Design review of a nanobody against a bacterial DUF2892 family protein

Target sequence: MLHAEDRTSRDRVRHSTAPKVNREIDRQTNSNIRRYANSNEEVINRRIAELDQEWDIERVLEANASTLALTGLLLGLTVNRKWLALPTVVLSFLLQHSLQGWCPPLPLFRRLGVRTRGEIDREKYELKALLEGR

Starting nanobody (VHH): QVQLVESGGGLVQAGGSLRLSCAASGYTDSIRLMGWYRQAPGKERELVAGILLRSGITYYADSVKGRFTISRDNAKNTVYLQMNSLKPEDTAVYYCAAYVYRGGFHRYWGQGTQVTVSS

A model of the two together, with the target as the first chain:
């Protein structure tokens, strides 16, 4: 039932994203690569370093969920127990994402352009190839 | 090991056209970029055009922009260079190159094909 790590977040997130949004993300990735096609090695290497630091969709989801869950837990223990609903909802969404590759916040982040690690790495390795071919 | 076979070179009059082909075999799924280089007698080998095989993004030397077009056929693992409006200055041996990523980049060259443009 729960398996297929080879079909991990890259496949699940793109599968769970509207095709129009995926095409826009891919179009922007291609535009970035084209911009650097005539740039010098220093500029391209700086871009590669930026890509290594870019937050992927998994990191964005985990950071947001953790922040909201901790905030809600702290408020639920100090201000009002009703705040415990916030960690419950947020962690339920995170669990859903872990099992299905989708959660209600996912479409918003994808529309904002948050990429998977695989999508970021595609740009990175195509830029590395440009450096080799010049 | 990647093997590259160029074809399509020959003699053509100025203003004419030629289409070069480069067919790749071996490790073809690992090829990231293919390109064309040329070397005229007494000169250094220079880049003419390249194509990123995954994105299809192309780049050209300034001397050939607008006249040459590089394209790909991923089903045949073949890259083409369409050379239009040829000038005597384009006379050279044209070499295909492939760049493979396997724990690092490795470059492979074809044998070269002669292109001669008569005035």
């Amino acid at each position: 039932m729960l398996h297929a790590e080879d079909r991990t977040s890259r496949d699940r997130v793109r599968h769970s994203t509207a095709p129009k949004v995926n095409r826009e993300i891919d179009r922007q990735t291609n535009s970035n690569i084209r911009r650097y096609a005539n740039s010098n090695e220093e500029v391209i290497n700086r871009r590669i370093a930026e890509l290594d630091q870019e937050w992927d969709i998994e990191r964005v989801l985990e950071a947001n969920a953790s922040t909201l869950a901790l905030t809600g837990l702290l408020l639920g223990l100090t201000v009002n127990r009703k705040w415990l609903a916030l960690p419950t909802v947020v962690l339920s969404f995170l669990l859903q994402h872990s099992l299905q590759g989708w959660c209600p916040p996912l479409p918003l982040f994808r529309r904002l352009g948050v990429r998977t690690r695989g999508e970021i790495d595609r740009e990175k390795y195509e830029l590395k190839a440009l450096l080799e071919g010049r | 090991q990647v093997q590259l076979v160029e074809s399509g070179g020959g003699l053509v009059q100025a203003g004419g056209s030629l289409r070069l082909s480069c067919a790749a075999s071996g490790y073809t799924d690992s090829i990231r970029l293919m390109g064309w280089y040329r070397q005229a007698p007494g000169k250094e080998r220079e880049l003419v055009a390249g194509i990123l095989l995954r994105s299809g993004i192309t780049y050209y030397a300034d001397s050939v922009k607008g006249r040459f077009t590089i394209s790909r056929d991923n089903a045949k693992n073949t890259v083409y260079l369409q050379m239009n409006s040829l000038k005597p200055e384009d006379t050279a041996v044209y070499y295909c190159a492939a760049y493979v990523y396997r724990g690092g980049f490795h470059r492979y060259w074809g044998q070269g094909t002669q292109v001669t443009v008569s005035s």

The site is mostly helical and joins two stretches of the target, Asn30 to Asn38 and Arg122 to Arg134. Numbering runs sequentially along each chain and follows no antibody scheme. All structures here are computed, and every effect on binding is predicted from the modelled interface rather than measured.

At the start, the binder's CDR2 sets Leu52 against target Glu126 and Leu130, Tyr59 against Leu130, and Ile57 against Asn30, Ile33 and Arg34, while its Ser55 hydrogen-bonds to Glu126. In CDR3, Tyr99 meets target Glu132 and Gly133, Tyr101 meets Tyr125, and Phe105 covers Lys128, Ala129 and Glu132. Leu33 of CDR1 touches target Ala129 and Gly133, and framework Tyr37 hydrogen-bonds to the Gly133 backbone. Each design is made from, and compared with, the best one so far, called the reference.

Design 1. Phe105Thr is predicted to be very harmful. The binder's phenyl ring lies across target Lys128, Ala129 and Glu132, and with threonine there the complex has no reliable arrangement. A short, polar side chain probably cannot cover the alanine and the carbon stems of its charged neighbours.

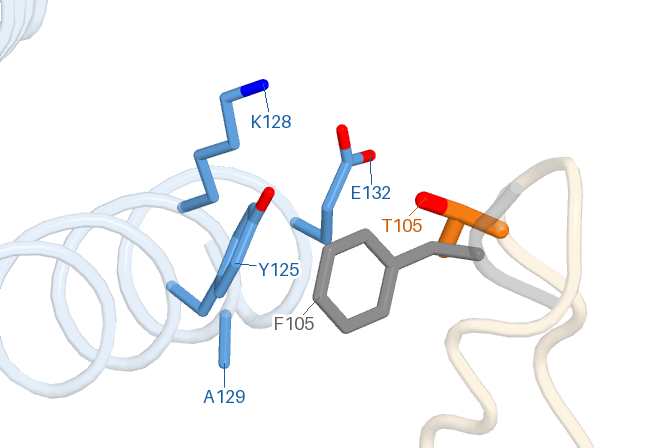
Phe105Thr near target Lys128, Ala129 and Glu132, with the old side chain gray, the new one orange and the target's residues blue. In every panel, a dashed line is a polar contact in that particular model; only those that persist from model to model count as bonds in the text.

Design 2. Leu52Ile is predicted to be severely damaging. The binder's leucine rests on target Glu126 and Leu130, whereas the isoleucine variant cannot be placed with confidence. The two side chains match in size and are both hydrophobic, which suggests that the position of the branch matters here.

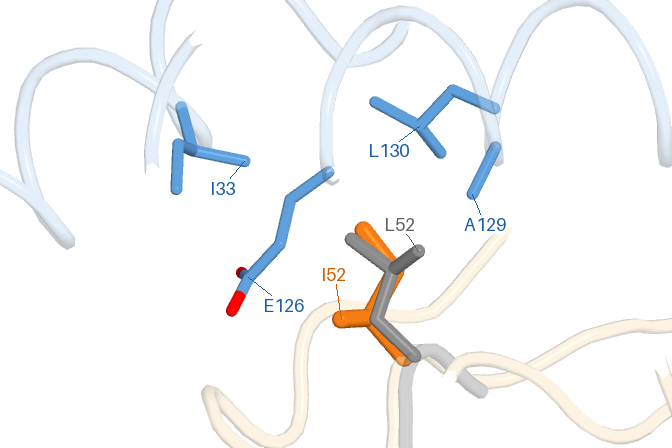
Leu52Ile with target Ile33, Glu126, Ala129 and Leu130.

Design 3. Together, Leu52Val + Phe105Pro are predicted to be highly harmful. No dependable complex emerges. Valine shortens the side chain facing target Leu130, and proline removes the aromatic ring over target Ala129 while constraining the CDR3 backbone. Either edit, or both, could be responsible.

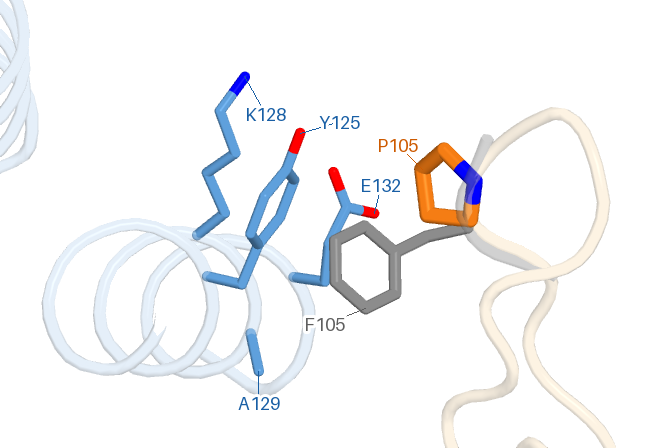
Phe105Pro overlaid on the reference pose, with target Tyr125, Lys128, Ala129 and Glu132.

Design 4. The prediction for Arg32Gly + Arg54Ser is that the pair is very damaging. Binder Arg32 only grazes target Tyr125 and Ala129, and binder Arg54 only brushes Glu126, yet the variant's placement becomes uncertain. Such light contacts do not explain the result.

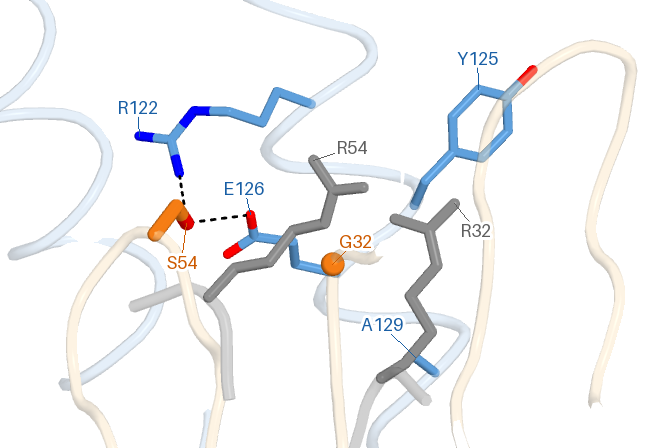
Arg32Gly + Arg54Ser with target Arg122, Tyr125, Glu126 and Ala129.

Design 5. Leu52Ser is predicted to be strongly harmful. The nanobody no longer has a well-defined position on the target. Serine is small and polar, so it probably leaves a gap where leucine meets target Leu130 and the stem of Glu126.

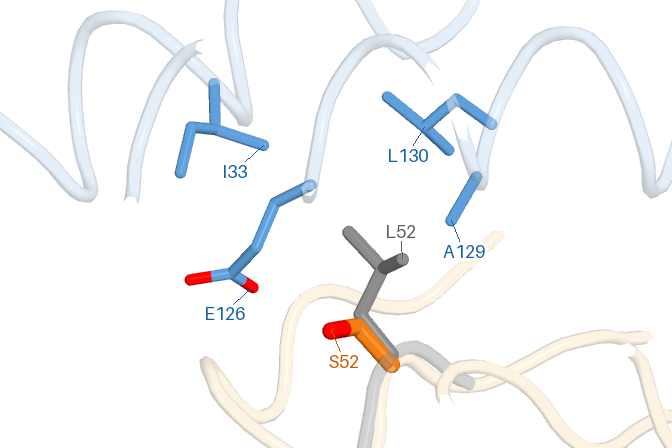
Leu52Ser overlaid on the reference pose, with target Ile33, Glu126, Ala129 and Leu130.

Design 6. Ser55Met + Ile57Arg is predicted to be deeply damaging. No trustworthy pose remains, and there are two plausible causes that this design cannot separate. Methionine lacks the hydroxyl that binder Ser55 offers to target Glu126. Arginine replaces a hydrophobic contact on target Asn30, Ile33 and Arg34, and would put a positive charge beside that Arg34.

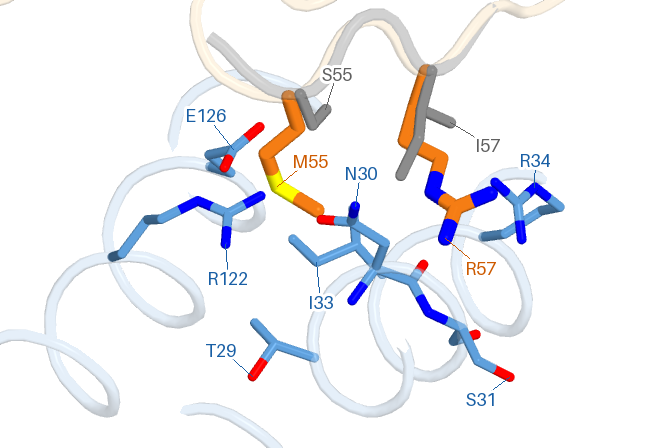
Ser55Met + Ile57Arg overlaid on the reference pose, with target Asn30, Ile33, Arg34 and Glu126.

Design 7. Arg32Ile + Ile57Val is predicted to be helpful, and this design becomes the reference. Binder Ile32 sits against target Glu126 and Ala129, where arginine makes only glancing contact with the helix. Binder Val57 keeps target Ile33 and Arg34 but gives up Asn30, which binder Ser55 picks up as the pose shifts. Compact hydrophobic side chains may let the loops seat better, though neither edit can be credited alone.

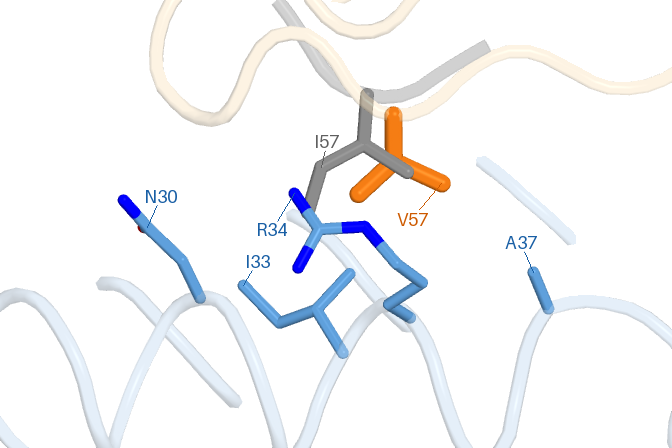
Ile57Val with target Asn30, Ile33, Arg34 and Ala37.

Design 8. With Leu52Trp, the predicted effect is very harmful. Leucine's fit against target Glu126 and Leu130 gives way to an unresolved pose. The indole is probably too bulky for this space, despite being hydrophobic.

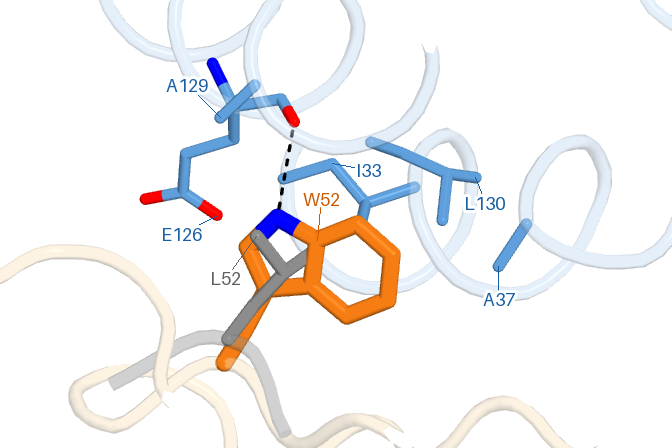
Leu52Trp with target Ile33, Ala37, Glu126, Ala129 and Leu130.

Design 9. Phe105Trp is predicted to be advantageous and is carried forward in the new reference. Tryptophan covers the same target residues as phenylalanine, Lys128, Ala129 and Glu132, with a shift in pose. Its broader ring plausibly buries more of this patch, where the small alanine leaves room for a flat side chain.

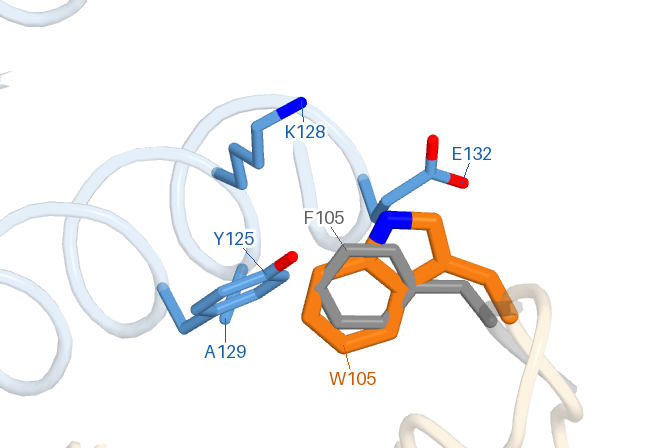
Phe105Trp with target Tyr125, Lys128, Ala129 and Glu132.

Design 10. Tyr101Arg is predicted to be highly damaging. Both side chains touch target Tyr125, so a lost partner does not account for it. An aromatic ring may suit that tyrosine better than a flexible, charged chain does.

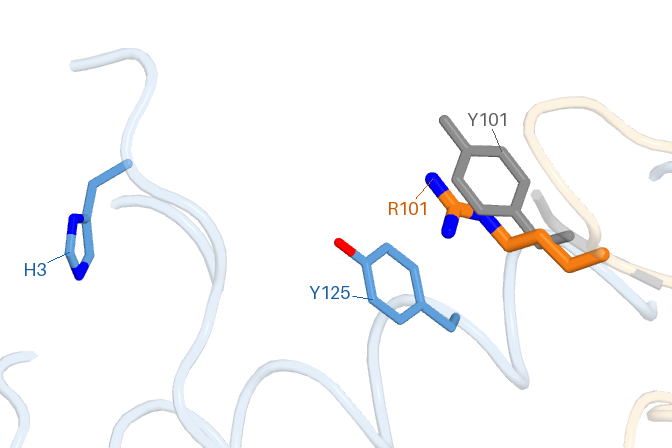
Tyr101Arg with target His3 and Tyr125.

Design 11. Gly56Asp is predicted to be harmless but brings no clear gain, so the reference stands. Neither residue makes lasting contact with the target, which probably explains why the added charge matters so little.

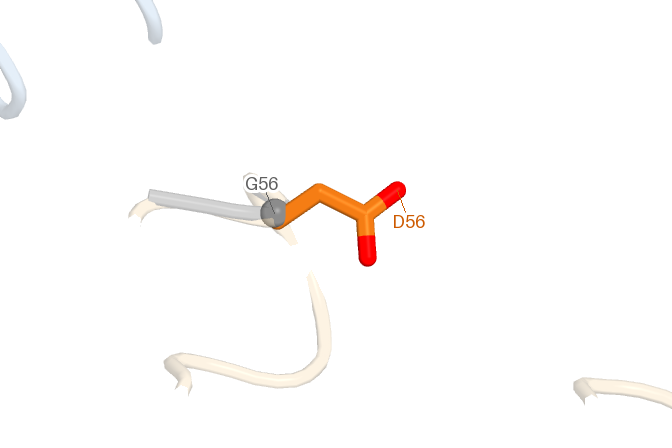
Gly56Asp, with no target residue near enough to be drawn.

Design 12. Arg54Tyr is predicted to be tolerated, about level with the reference, and is not kept. In the current pose, binder Arg54 leans on target Arg122 and lies near the like charges of Arg10 and Arg122. Tyrosine removes that charge, touches target Ala4 and Arg122, and makes a backbone hydrogen bond to Glu126. Binder Leu47 also reaches target Arg134. The contacts do not show why these changes bring no net benefit.

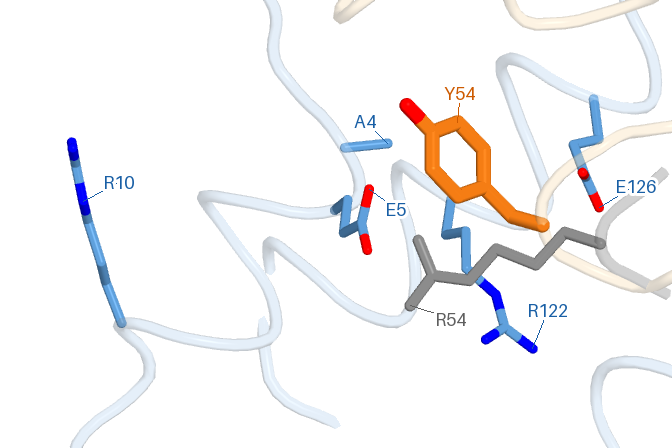
Arg54Tyr with target Ala4, Arg10, Arg122 and Glu126.

Design 13. In combination, Arg54Trp + Tyr99Arg are predicted to be harmful. Binder Trp54 keeps target Arg122, spreads onto Asp26, Thr29, Ile33 and Glu126, and makes a backbone hydrogen bond to the last. Binder Arg99 retains target Glu132 and Gly133, adding a salt bridge to Glu132 and a hydrogen bond to its backbone. The pose moves, bringing binder Leu53, Asn74 and Asn77 onto target Leu2. These gains leave the outcome unexplained, and show that more contacts need not mean better predicted binding.

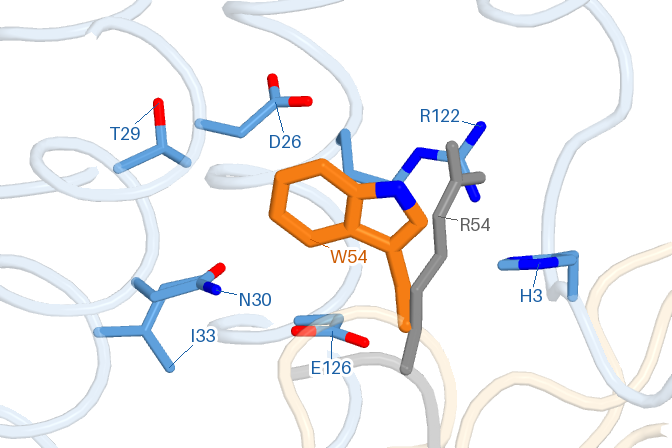
Arg54Trp with target Asp26, Thr29, Ile33, Arg122 and Glu126.

Design 14. Leu52Lys is predicted to be severely harmful. Although target Glu126 offers an opposite charge nearby, no credible pose results. Burying a charge beside target Leu130, in place of leucine, probably costs more than a salt bridge could return.

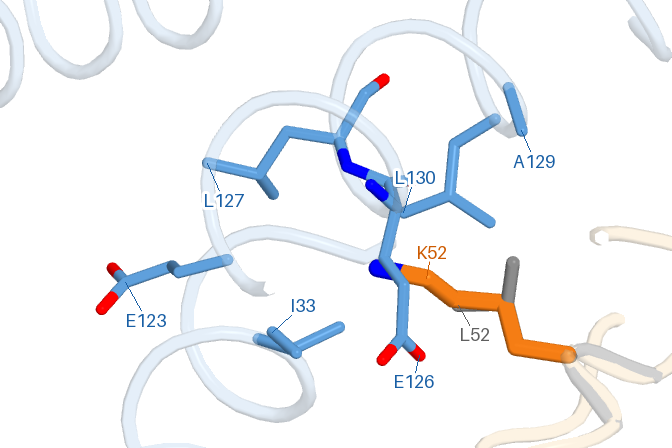
Leu52Lys overlaid on the reference pose, with target Ile33, Glu123, Glu126 and Leu130.

Design 15. As a pair, Ser55Arg + Tyr101Phe are predicted to be very damaging. The binder's position becomes indeterminate. Arginine may crowd the spot where serine touches target Asn30 and hydrogen-bonds to Glu126, while phenylalanine removes the hydroxyl from the ring beside target Tyr125. The share of each edit is unknown.

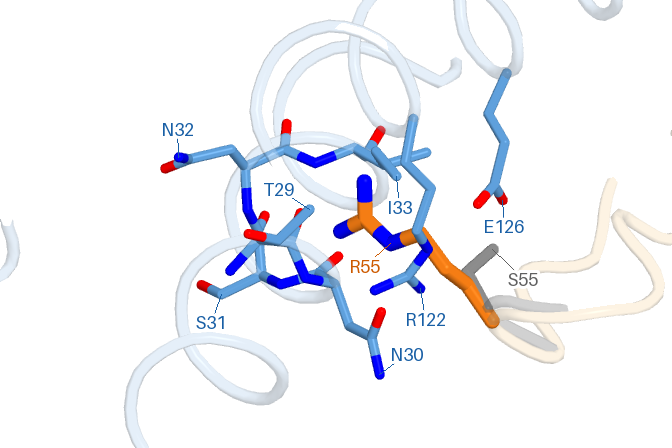
Ser55Arg overlaid on the reference pose, with target Asn30, Ile33, Arg122 and Glu126.

Design 16. Trp105His is predicted to be strongly damaging. Histidine holds on to target Glu132 but loses Lys128 and Ala129. Elsewhere, binder Ile32, Leu33 and Tyr99 lose target Glu126, Ala129 and Gly133, respectively. Binder Leu47 and Tyr59 gain target Arg134, and binder Tyr99 gains Ala129. A smaller, more polar ring seems unable to anchor CDR3 in the same way.

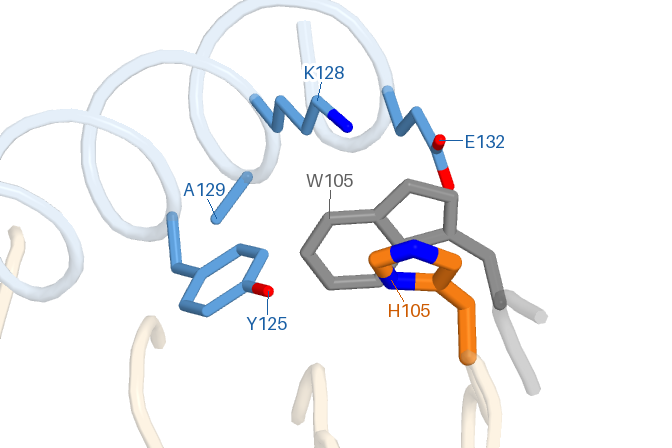
Trp105His with target Tyr125, Lys128, Ala129 and Glu132.

Design 17. For Leu52Gln, the predicted effect is highly harmful. Glutamine is close to leucine in size, yet the variant has no convincing placement. Its polar amide is probably a poor substitute for the hydrocarbon that meets target Glu126 and Leu130.

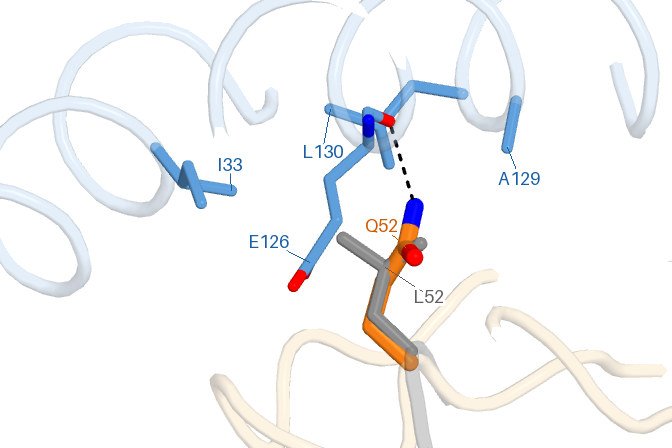
Leu52Gln overlaid on the reference pose, with target Ile33, Glu126, Ala129 and Leu130.

Design 18. Tyr59Ile is predicted to be helpful and is kept. Isoleucine preserves the contact with target Leu130 and adds Ala37. A branched aliphatic side chain appears to fit these nonpolar residues better than the phenol ring, linking both stretches of the site.

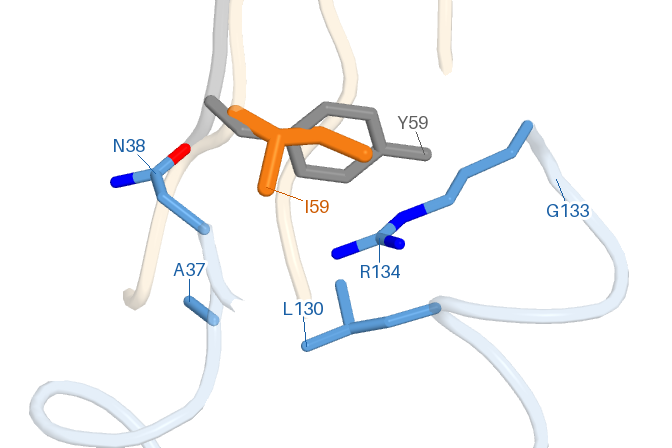
Tyr59Ile with target Ala37, Asn38, Leu130, Gly133 and Arg134.

The best design overall is design 18, which carries Arg32Ile + Ile57Val + Tyr59Ile + Phe105Trp. Its interface is modelled with confidence, and its predicted binding is far better than that of the starting nanobody.

Final sequence: QVQLVESGGGLVQAGGSLRLSCAASGYTDSIILMGWYRQAPGKERELVAGILLRSGVTIYADSVKGRFTISRDNAKNTVYLQMNSLKPEDTAVYYCAAYVYRGGWHRYWGQGTQVTVSS

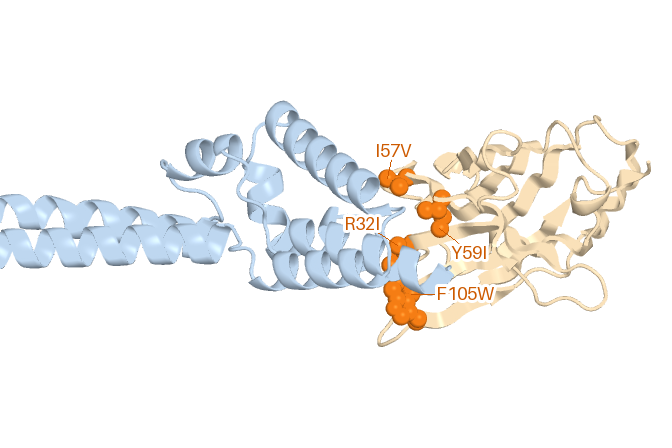
The whole final complex, with the target pale blue, the binder pale orange and the side chains that differ from the start as orange spheres.

Against this target, the predictions favor well-fitted hydrophobic side chains along the helix from Tyr125 to Gly133. The clearest needs are at binder positions 52 and 105. Position 52 wants leucine against target Glu126 and Leu130, since smaller, larger, differently branched, polar and charged replacements all fare much worse. Position 105 wants a large hydrophobic aromatic ring over target Lys128, Ala129 and Glu132, with tryptophan ahead of phenylalanine, and histidine and threonine to be avoided.

Around these anchors, the predictions prefer isoleucine to tyrosine at binder position 59, and tyrosine to arginine at 101. Binder Ile32 and Val57 are favored as a pair. Binder Ser55 is worth keeping for its hydrogen bonds to target Glu126, although it is only ever edited alongside another residue. Gly56Asp and Arg54Tyr make little difference. Every design that introduces a positive charge at binder position 52, 55, 57, 99 or 101 fares worse, several with a second edit present, so the predictions give no support to trading a close fit for a salt bridge to the target's glutamates.